The target is a DUF306 domain-containing protein from Gammaproteobacteria.

Target sequence: MTHKRHYFWLAATIGLLASAYLNAQGEDSSPLENTSWQLVEIKSSSGAVQRPGNPENYLLRFRLNGRAQITADCNEAGATWDHEGNSLRLTELVTTRKLCVAPSLFNFFIMHLQNTRQVELGTERLTLSAENRMAELIFEPYVFTPSF

Starting minibinder: MLVILKRKYDDDGDEYYQLVVIGDDDPDDPSETEPMDYDEALRKLRTFRAAYDDPDTKFEIEL

All structures and outcomes here come from computational prediction, and none has been confirmed by experiment.

The first round gives the binder alanine in place of Glu32, tryptophan in place of Phe48 and asparagine in place of Asp53. Originally, Glu32 shares a backbone hydrogen bond with target Arg97, Phe48 lies against target Glu76 and Val94, and Asp53 grazes target Arg63. The variant is predicted to bind more weakly, so the starting design remains the incumbent. It cannot be placed on the target with confidence, which leaves the responsible mutation unknown.

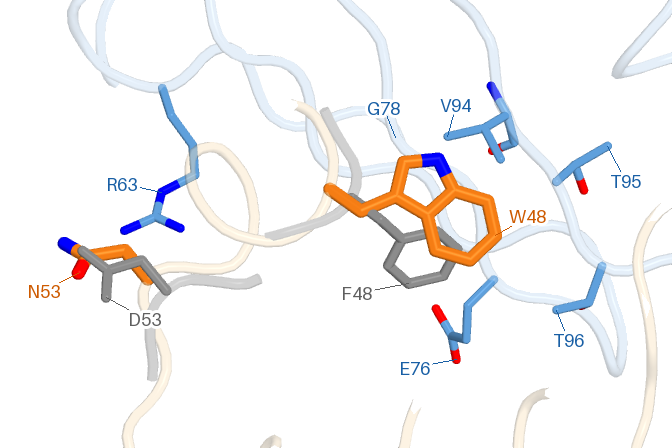
Tryptophan in place of Phe48 and asparagine in place of Asp53, overlaid on the earlier pose, with old side chains gray, new ones orange and target residues, including Arg63, Glu76 and Val94, blue. Only one of the repeated predictions is pictured each time, with dashes for its possible hydrogen bonds; a bond that most other predictions lack is treated as absent in the text.

Round two tries glutamine in place of Ala51, a residue of the binder's helix whose backbone hydrogen-bonds to target Arg63. Predicted affinity falls, and the alanine stays. No reliable arrangement of the complex emerges, though one possibility is that a polar amide finds no suitable partners here.

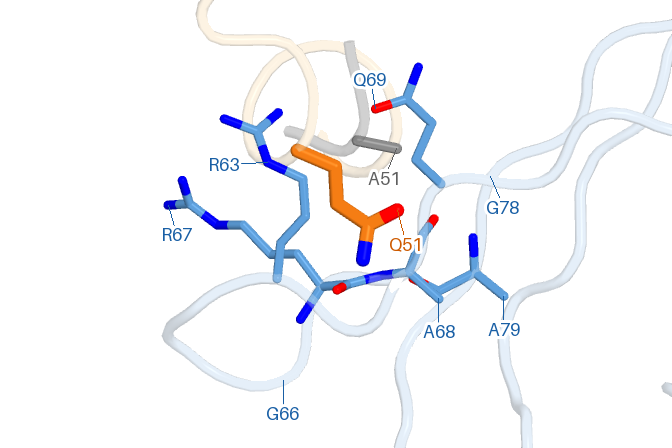
Glutamine in place of Ala51, overlaid on the earlier pose, near target Arg63, Gln69 and Gly78.

Round three puts tyrosine in place of Asp29, a binder loop residue that forms a salt bridge with target Lys98. Predicted binding is weaker, and the mutation is dropped. The binder's position becomes uncertain, plausibly because a neutral ring cannot supply the charge that paired with the lysine.

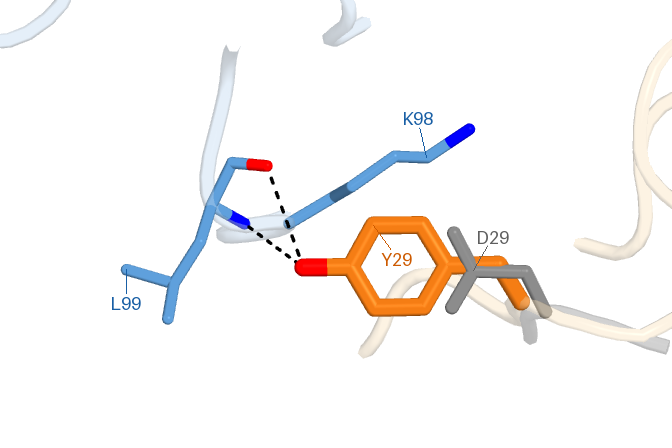
Tyrosine in place of Asp29, beside target Lys98 and Leu99.

Round four puts tryptophan in place of the same Asp29, the partner of target Lys98. This variant is predicted to bind worse than the incumbent and has no dependable placement. Both aromatic replacements remove a negative charge and add bulk, so the position seems to suit a small acid, although the two effects cannot be separated.

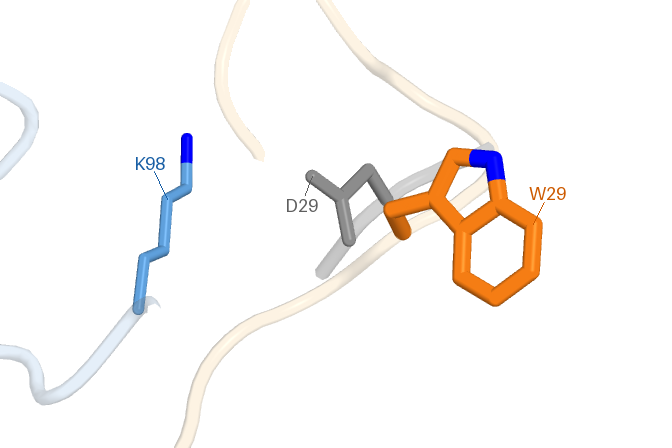
Tryptophan in place of Asp29, beside target Lys98.

Round five combines alanine in place of Glu32, methionine in place of Phe48 and phenylalanine in place of Ala50. Loop residue Glu32 pairs with the backbone of target Arg97; on the helix, Phe48 touches target Glu76 and Val94, and Ala50 touches target Arg67. Predicted affinity rises sharply, and this design becomes the incumbent.

Binder Ala32 keeps the backbone bond, which needs no glutamate side chain. Met48 still meets target Val94, Phe50 rests against target Arg67, and Asp29 adds a backbone hydrogen bond to target Lys98. Some contacts disappear, including the salt bridge from binder Lys44 to target Glu92. An aromatic ring offers arginine much more surface than a methyl group does, which may help, but no single mutation can be credited.

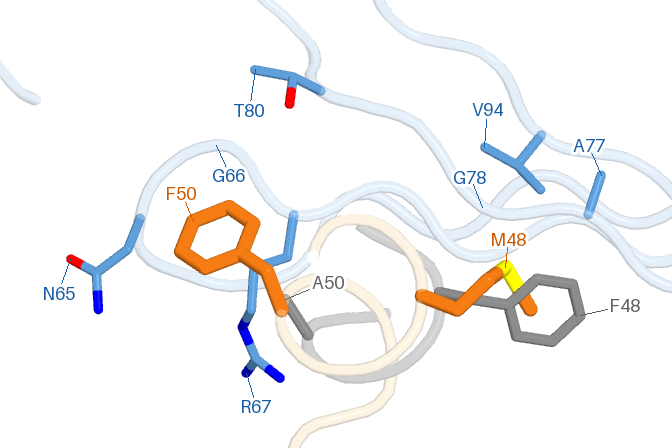
Methionine in place of Phe48 and phenylalanine in place of Ala50, with target Arg67, Gly78 and Val94.

Round six introduces lysine in place of Gly23, tryptophan in place of Tyr52 and lysine in place of Glu60. Neither Gly23, in a loop, nor Glu60, on a strand, has a steady target contact. Tyr52, just past the helix, touches target Gln69 and Ala77 and hydrogen-bonds to the backbones of Ile70 and Ala77. The variant is predicted to bind more tightly, and all three mutations carry forward.

Binder Lys23 now forms a salt bridge with target Glu76. Trp52 retains the Gln69 contact and the Ala77 hydrogen bond, while Lys60 makes no steady contact. Binder Asp54 also gains a salt bridge to target Arg63. The added charge pairs are a plausible explanation, though the mutations are not tested separately.

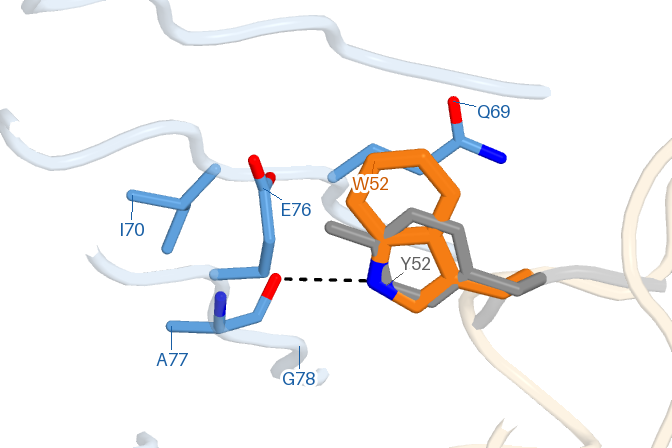
Tryptophan in place of Tyr52, among target Gln69, Ile70 and Ala77.

Round seven tests phenylalanine in place of Lys23, tyrosine in place of Ser31 and arginine in place of Lys44. Lys23 pairs with target Glu76, loop residue Ser31 hydrogen-bonds to target Thr96 and touches Lys98, and helix residue Lys44 leans on target Val94. Predicted binding is far weaker, so the incumbent stands. No trustworthy complex is available to inspect; losing the salt bridge and crowding the serine's site are both possible causes.

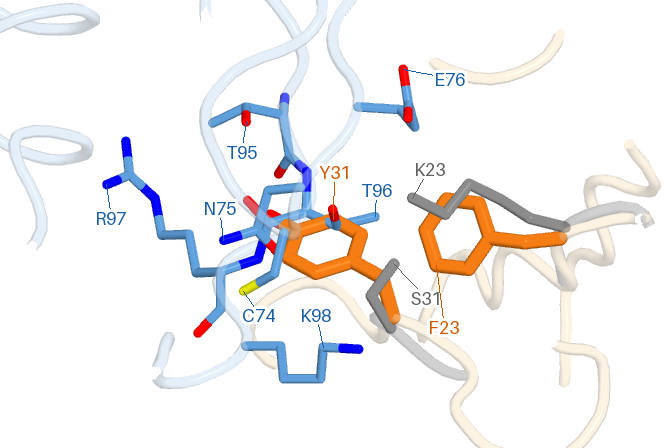
Tyrosine in place of Ser31 and phenylalanine in place of Lys23, overlaid on the earlier pose, near target Glu76, Thr96 and Lys98.

Round eight changes three neighbours, with aspartate in place of Phe50, asparagine in place of Ala51 and phenylalanine in place of Trp52. Phe50 covers target Arg67, Ala51 meets target Gln69 and Gly78, and Trp52 meets target Gln69 and Ala77. The variant is predicted to bind much worse and is set aside. Its placement is unresolved, but it lacks both the ring at position 50 and the side-chain hydrogen-bond donor at 52, and either loss could matter.

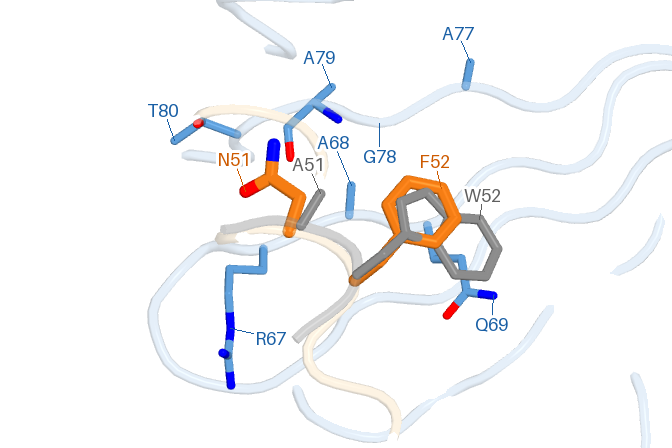
Asparagine in place of Ala51 and phenylalanine in place of Trp52, near target Gln69, Ala77 and Gly78.

Round nine tries leucine in place of Ala51, which touches target Gly78 and bonds through its backbone to target Gln69. Predicted affinity is essentially unchanged, and the incumbent keeps alanine. Leucine preserves both contacts and also reaches target Arg67 and Ala79, while binder Asp53 gains a salt bridge to target Arg63, all without evident benefit. Since a larger residue fits, glutamine's earlier setback may reflect polarity more than size, although the surrounding sequence has since changed.

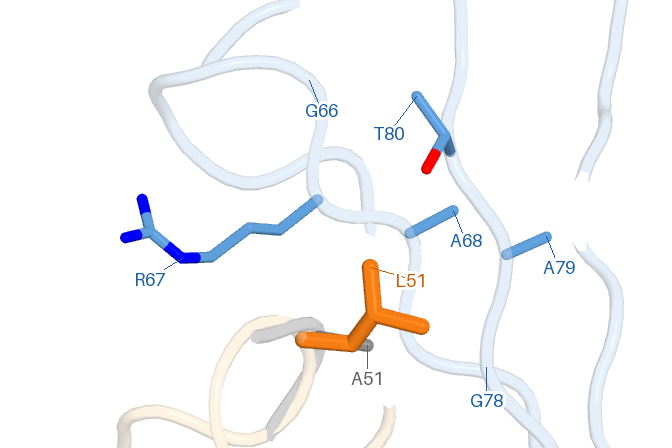
Leucine in place of Ala51, beside target Arg67, Gly78 and Ala79.

Round ten puts serine in place of Thr33, a binder loop residue that only brushes the target from Val94 to Arg97. Predicted affinity falls steeply, and threonine is retained. Serine still skims target Thr95 to Arg97, and binder Met48 gains contact with target Ala77. These small differences do not explain the result; perhaps threonine's branched side chain helps shape the loop.

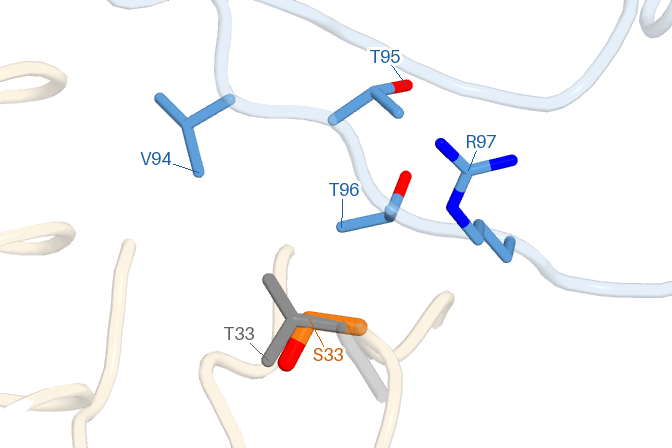
Serine in place of Thr33, alongside target Val94, Thr95, Thr96 and Arg97.

Round eleven puts isoleucine in place of Thr47, which sits on the binder's helix against target Val94. The variant is predicted to bind better and becomes the incumbent. Ile47 touches both Val94 and Glu92 of the target, while binder Asp29 loses some packing against target Lys98. This gain belongs to one mutation, probably because isoleucine keeps threonine's branching while offering the valine a larger, wholly nonpolar surface.

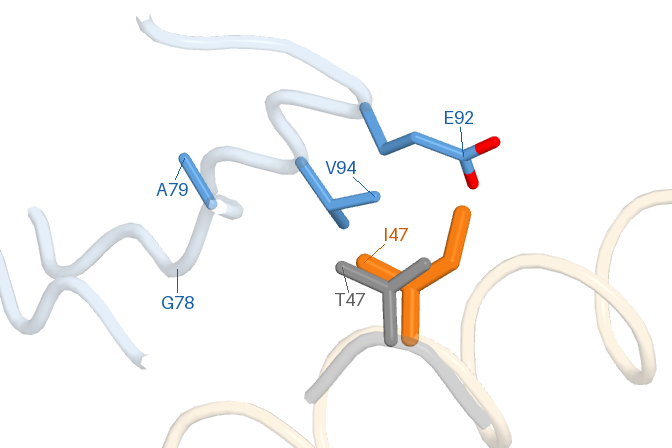
Isoleucine in place of Thr47, beside target Glu92 and Val94.

Round twelve brings isoleucine in place of Leu19, tyrosine in place of Lys44 and asparagine in place of Asp54. Strand residue Leu19 grazes target Val94 and Thr96, and Lys44 touches Val94. Loop residue Asp54 forms salt bridges with target Arg63 and Arg67 and a hydrogen bond with Gln69. Predicted binding is weaker, and none of the mutations is kept.

Tyr44 still meets target Val94. Asn54 hydrogen-bonds to target Arg63 and Gln69 but cannot form salt bridges, and the bridge from binder Glu34 to target Arg97 also disappears. Reduced charge pairing is a likely contributor, though the other mutations may share the blame.

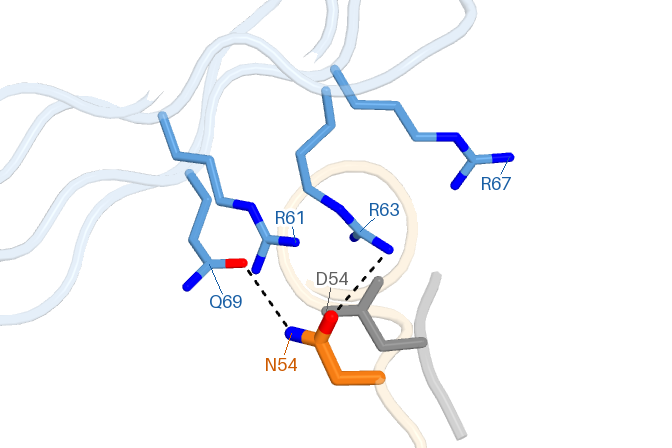
Asparagine in place of Asp54, near target Arg63, Arg67 and Gln69.

Round thirteen tests glutamine in place of Glu34, a binder loop residue that lies against target Arg97 and pairs with its charge. The variant is predicted to bind about as well as the incumbent, which stays. Glutamine keeps the packing without the salt bridge, and binder Asp29 regains packing against target Lys98. This particular charge pair therefore appears dispensable.

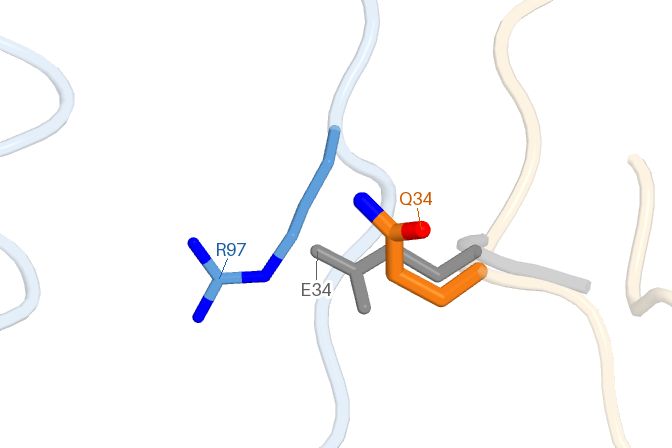
Glutamine in place of Glu34, beside target Arg97.

Round fourteen combines isoleucine in place of Pro30, tyrosine in place of Lys44 and tryptophan in place of Phe50. Loop residue Pro30 scarcely reaches target Lys98, while Lys44 and Phe50 rest on target Val94 and Arg67, respectively. Predicted affinity falls a long way, and the incumbent holds.

Trp50 extends to target Asn65 while keeping Arg67, and the other two new residues keep their predecessors' contacts. Although some contacts form elsewhere, binder Asp29 loses its backbone bond to target Lys98, and binder Asp54 its salt bridge to target Arg63. A looser loop or a bulkier ring may be shifting the fit.

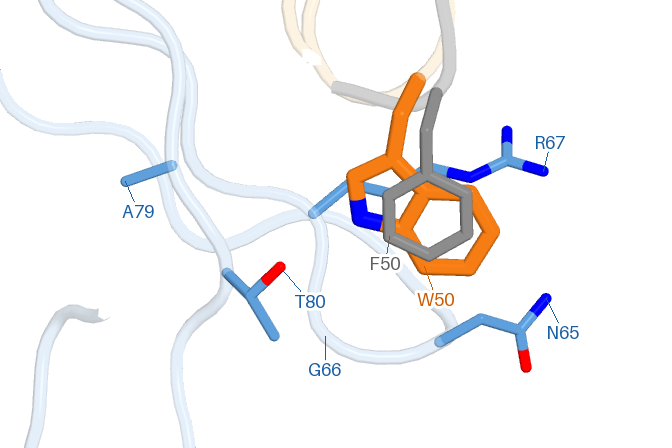
Tryptophan in place of Phe50, near target Asn65, Gly66 and Arg67.

Round fifteen introduces threonine in place of Met1, tryptophan in place of Pro30 and asparagine in place of Trp52. Met1 and Pro30 lightly touch target Glu76 and Lys98, respectively, while Trp52 lies against target Gln69 and bonds to the Ala77 backbone. The variant is predicted to bind far more weakly and is discarded. With no credible placement, the loss of the ring at 52 and of proline's rigidity remain only candidate explanations.

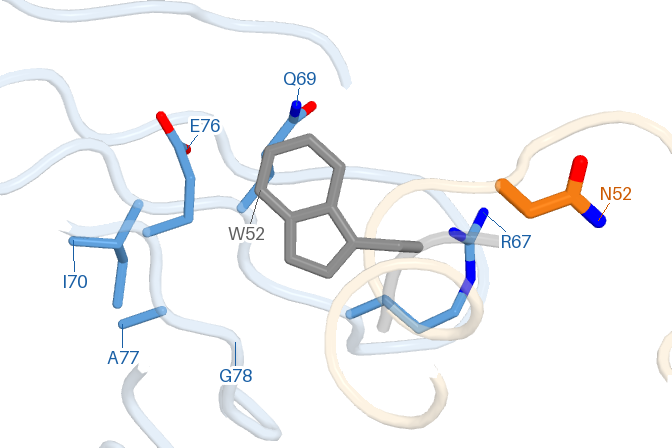
Asparagine in place of Trp52, near target Gln69, Glu76 and Ala77.

Round sixteen tries arginine in place of Ala32, tyrosine in place of Ile47 and asparagine in place of Asp54. Ala32 pairs with the backbone of target Arg97, Ile47 touches target Glu92 and Val94, and Asp54 engages target Arg63, Arg67 and Gln69. Predicted binding is much weaker, so nothing carries forward.

Arg32 and Tyr47 keep the same partners, but Asn54 only grazes target Arg63 and Gln69. Binder Phe50 gains contacts, while binder Val21 loses target Glu76. Both variants containing Asn54 fare worse, which suggests that the acid matters, although neither isolates it.

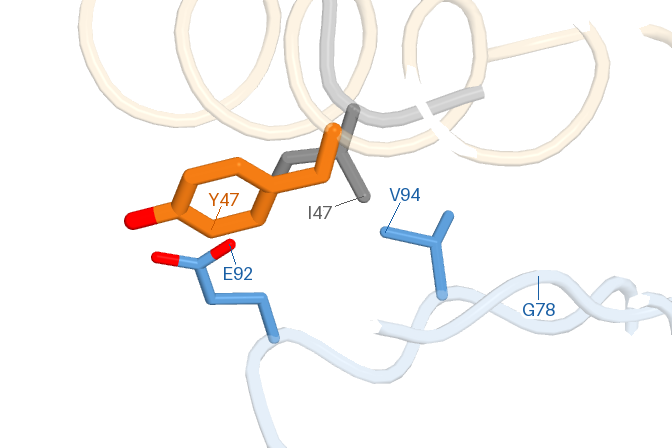
Tyrosine in place of Ile47, near target Gly78, Glu92 and Val94.

Round seventeen puts aspartate in place of Leu19, isoleucine in place of Ala32 and methionine in place of Phe50. Leu19 skims target Val94 and Thr96, Ala32 bonds to the backbone of target Arg97, and Phe50 covers target Arg67. The variant is predicted to bind far worse, leaving the incumbent unchanged. How it would sit on the target is unclear. A charge at a hydrophobic strand position could disturb the binder's fold, and removing the ring could weaken packing.

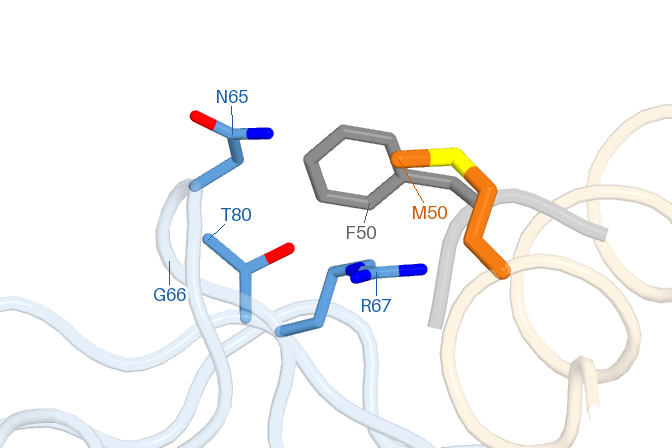
Methionine in place of Phe50, near target Asn65, Arg67 and Thr80.

The best design overall comes from round eleven and is predicted to bind far more tightly than the start, with a confidently modelled interface. It carries Lys23, Ala32, Ile47, Met48, Phe50, Trp52 and Lys60.

Final sequence: MLVILKRKYDDDGDEYYQLVVIKDDDPDDPSATEPMDYDEALRKLRIMRFAWDDPDTKFKIEL

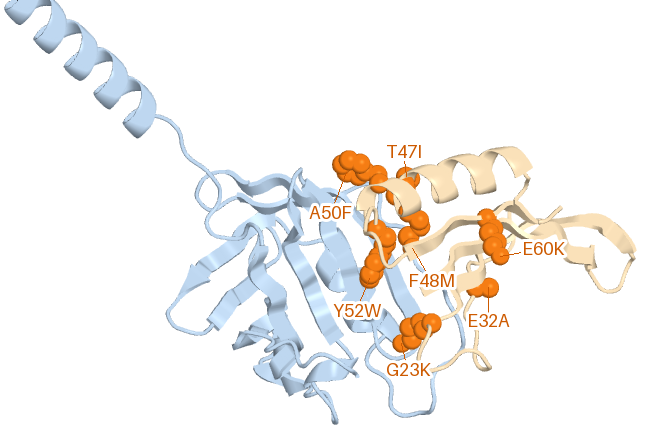
The whole final complex, with the target pale blue, the binder pale orange and side chains that differ from the start as orange spheres.

The predictions favor a binder helix that presents nonpolar side chains to the target's strands, with Ile47 and Met48 against target Val94 and Phe50 against target Arg67. Just beyond it, Trp52 supplies a ring for target Gln69 and a hydrogen-bond donor for the target's Ala77 backbone. Among these, only Ile47 has its benefit isolated. Around them, the favored charges are binder Asp29 facing target Lys98, binder Lys23 facing target Glu76, and binder Asp54 facing target Arg63 and Arg67, with the latter two supported only by combined mutations. The binder loop along target Thr96 to Lys98 fares best with Pro30, Ser31 and Thr33 intact and a backbone bond from position 32 to target Arg97.

Binder position 34 tolerates glutamine, and position 51 accepts alanine or leucine. Single mutations argue against aromatics at 29, serine at 33 and glutamine at 51. Combined mutations more tentatively discourage neutralizing Asp54, placing a charge at 19, or removing the rings at 50 and 52.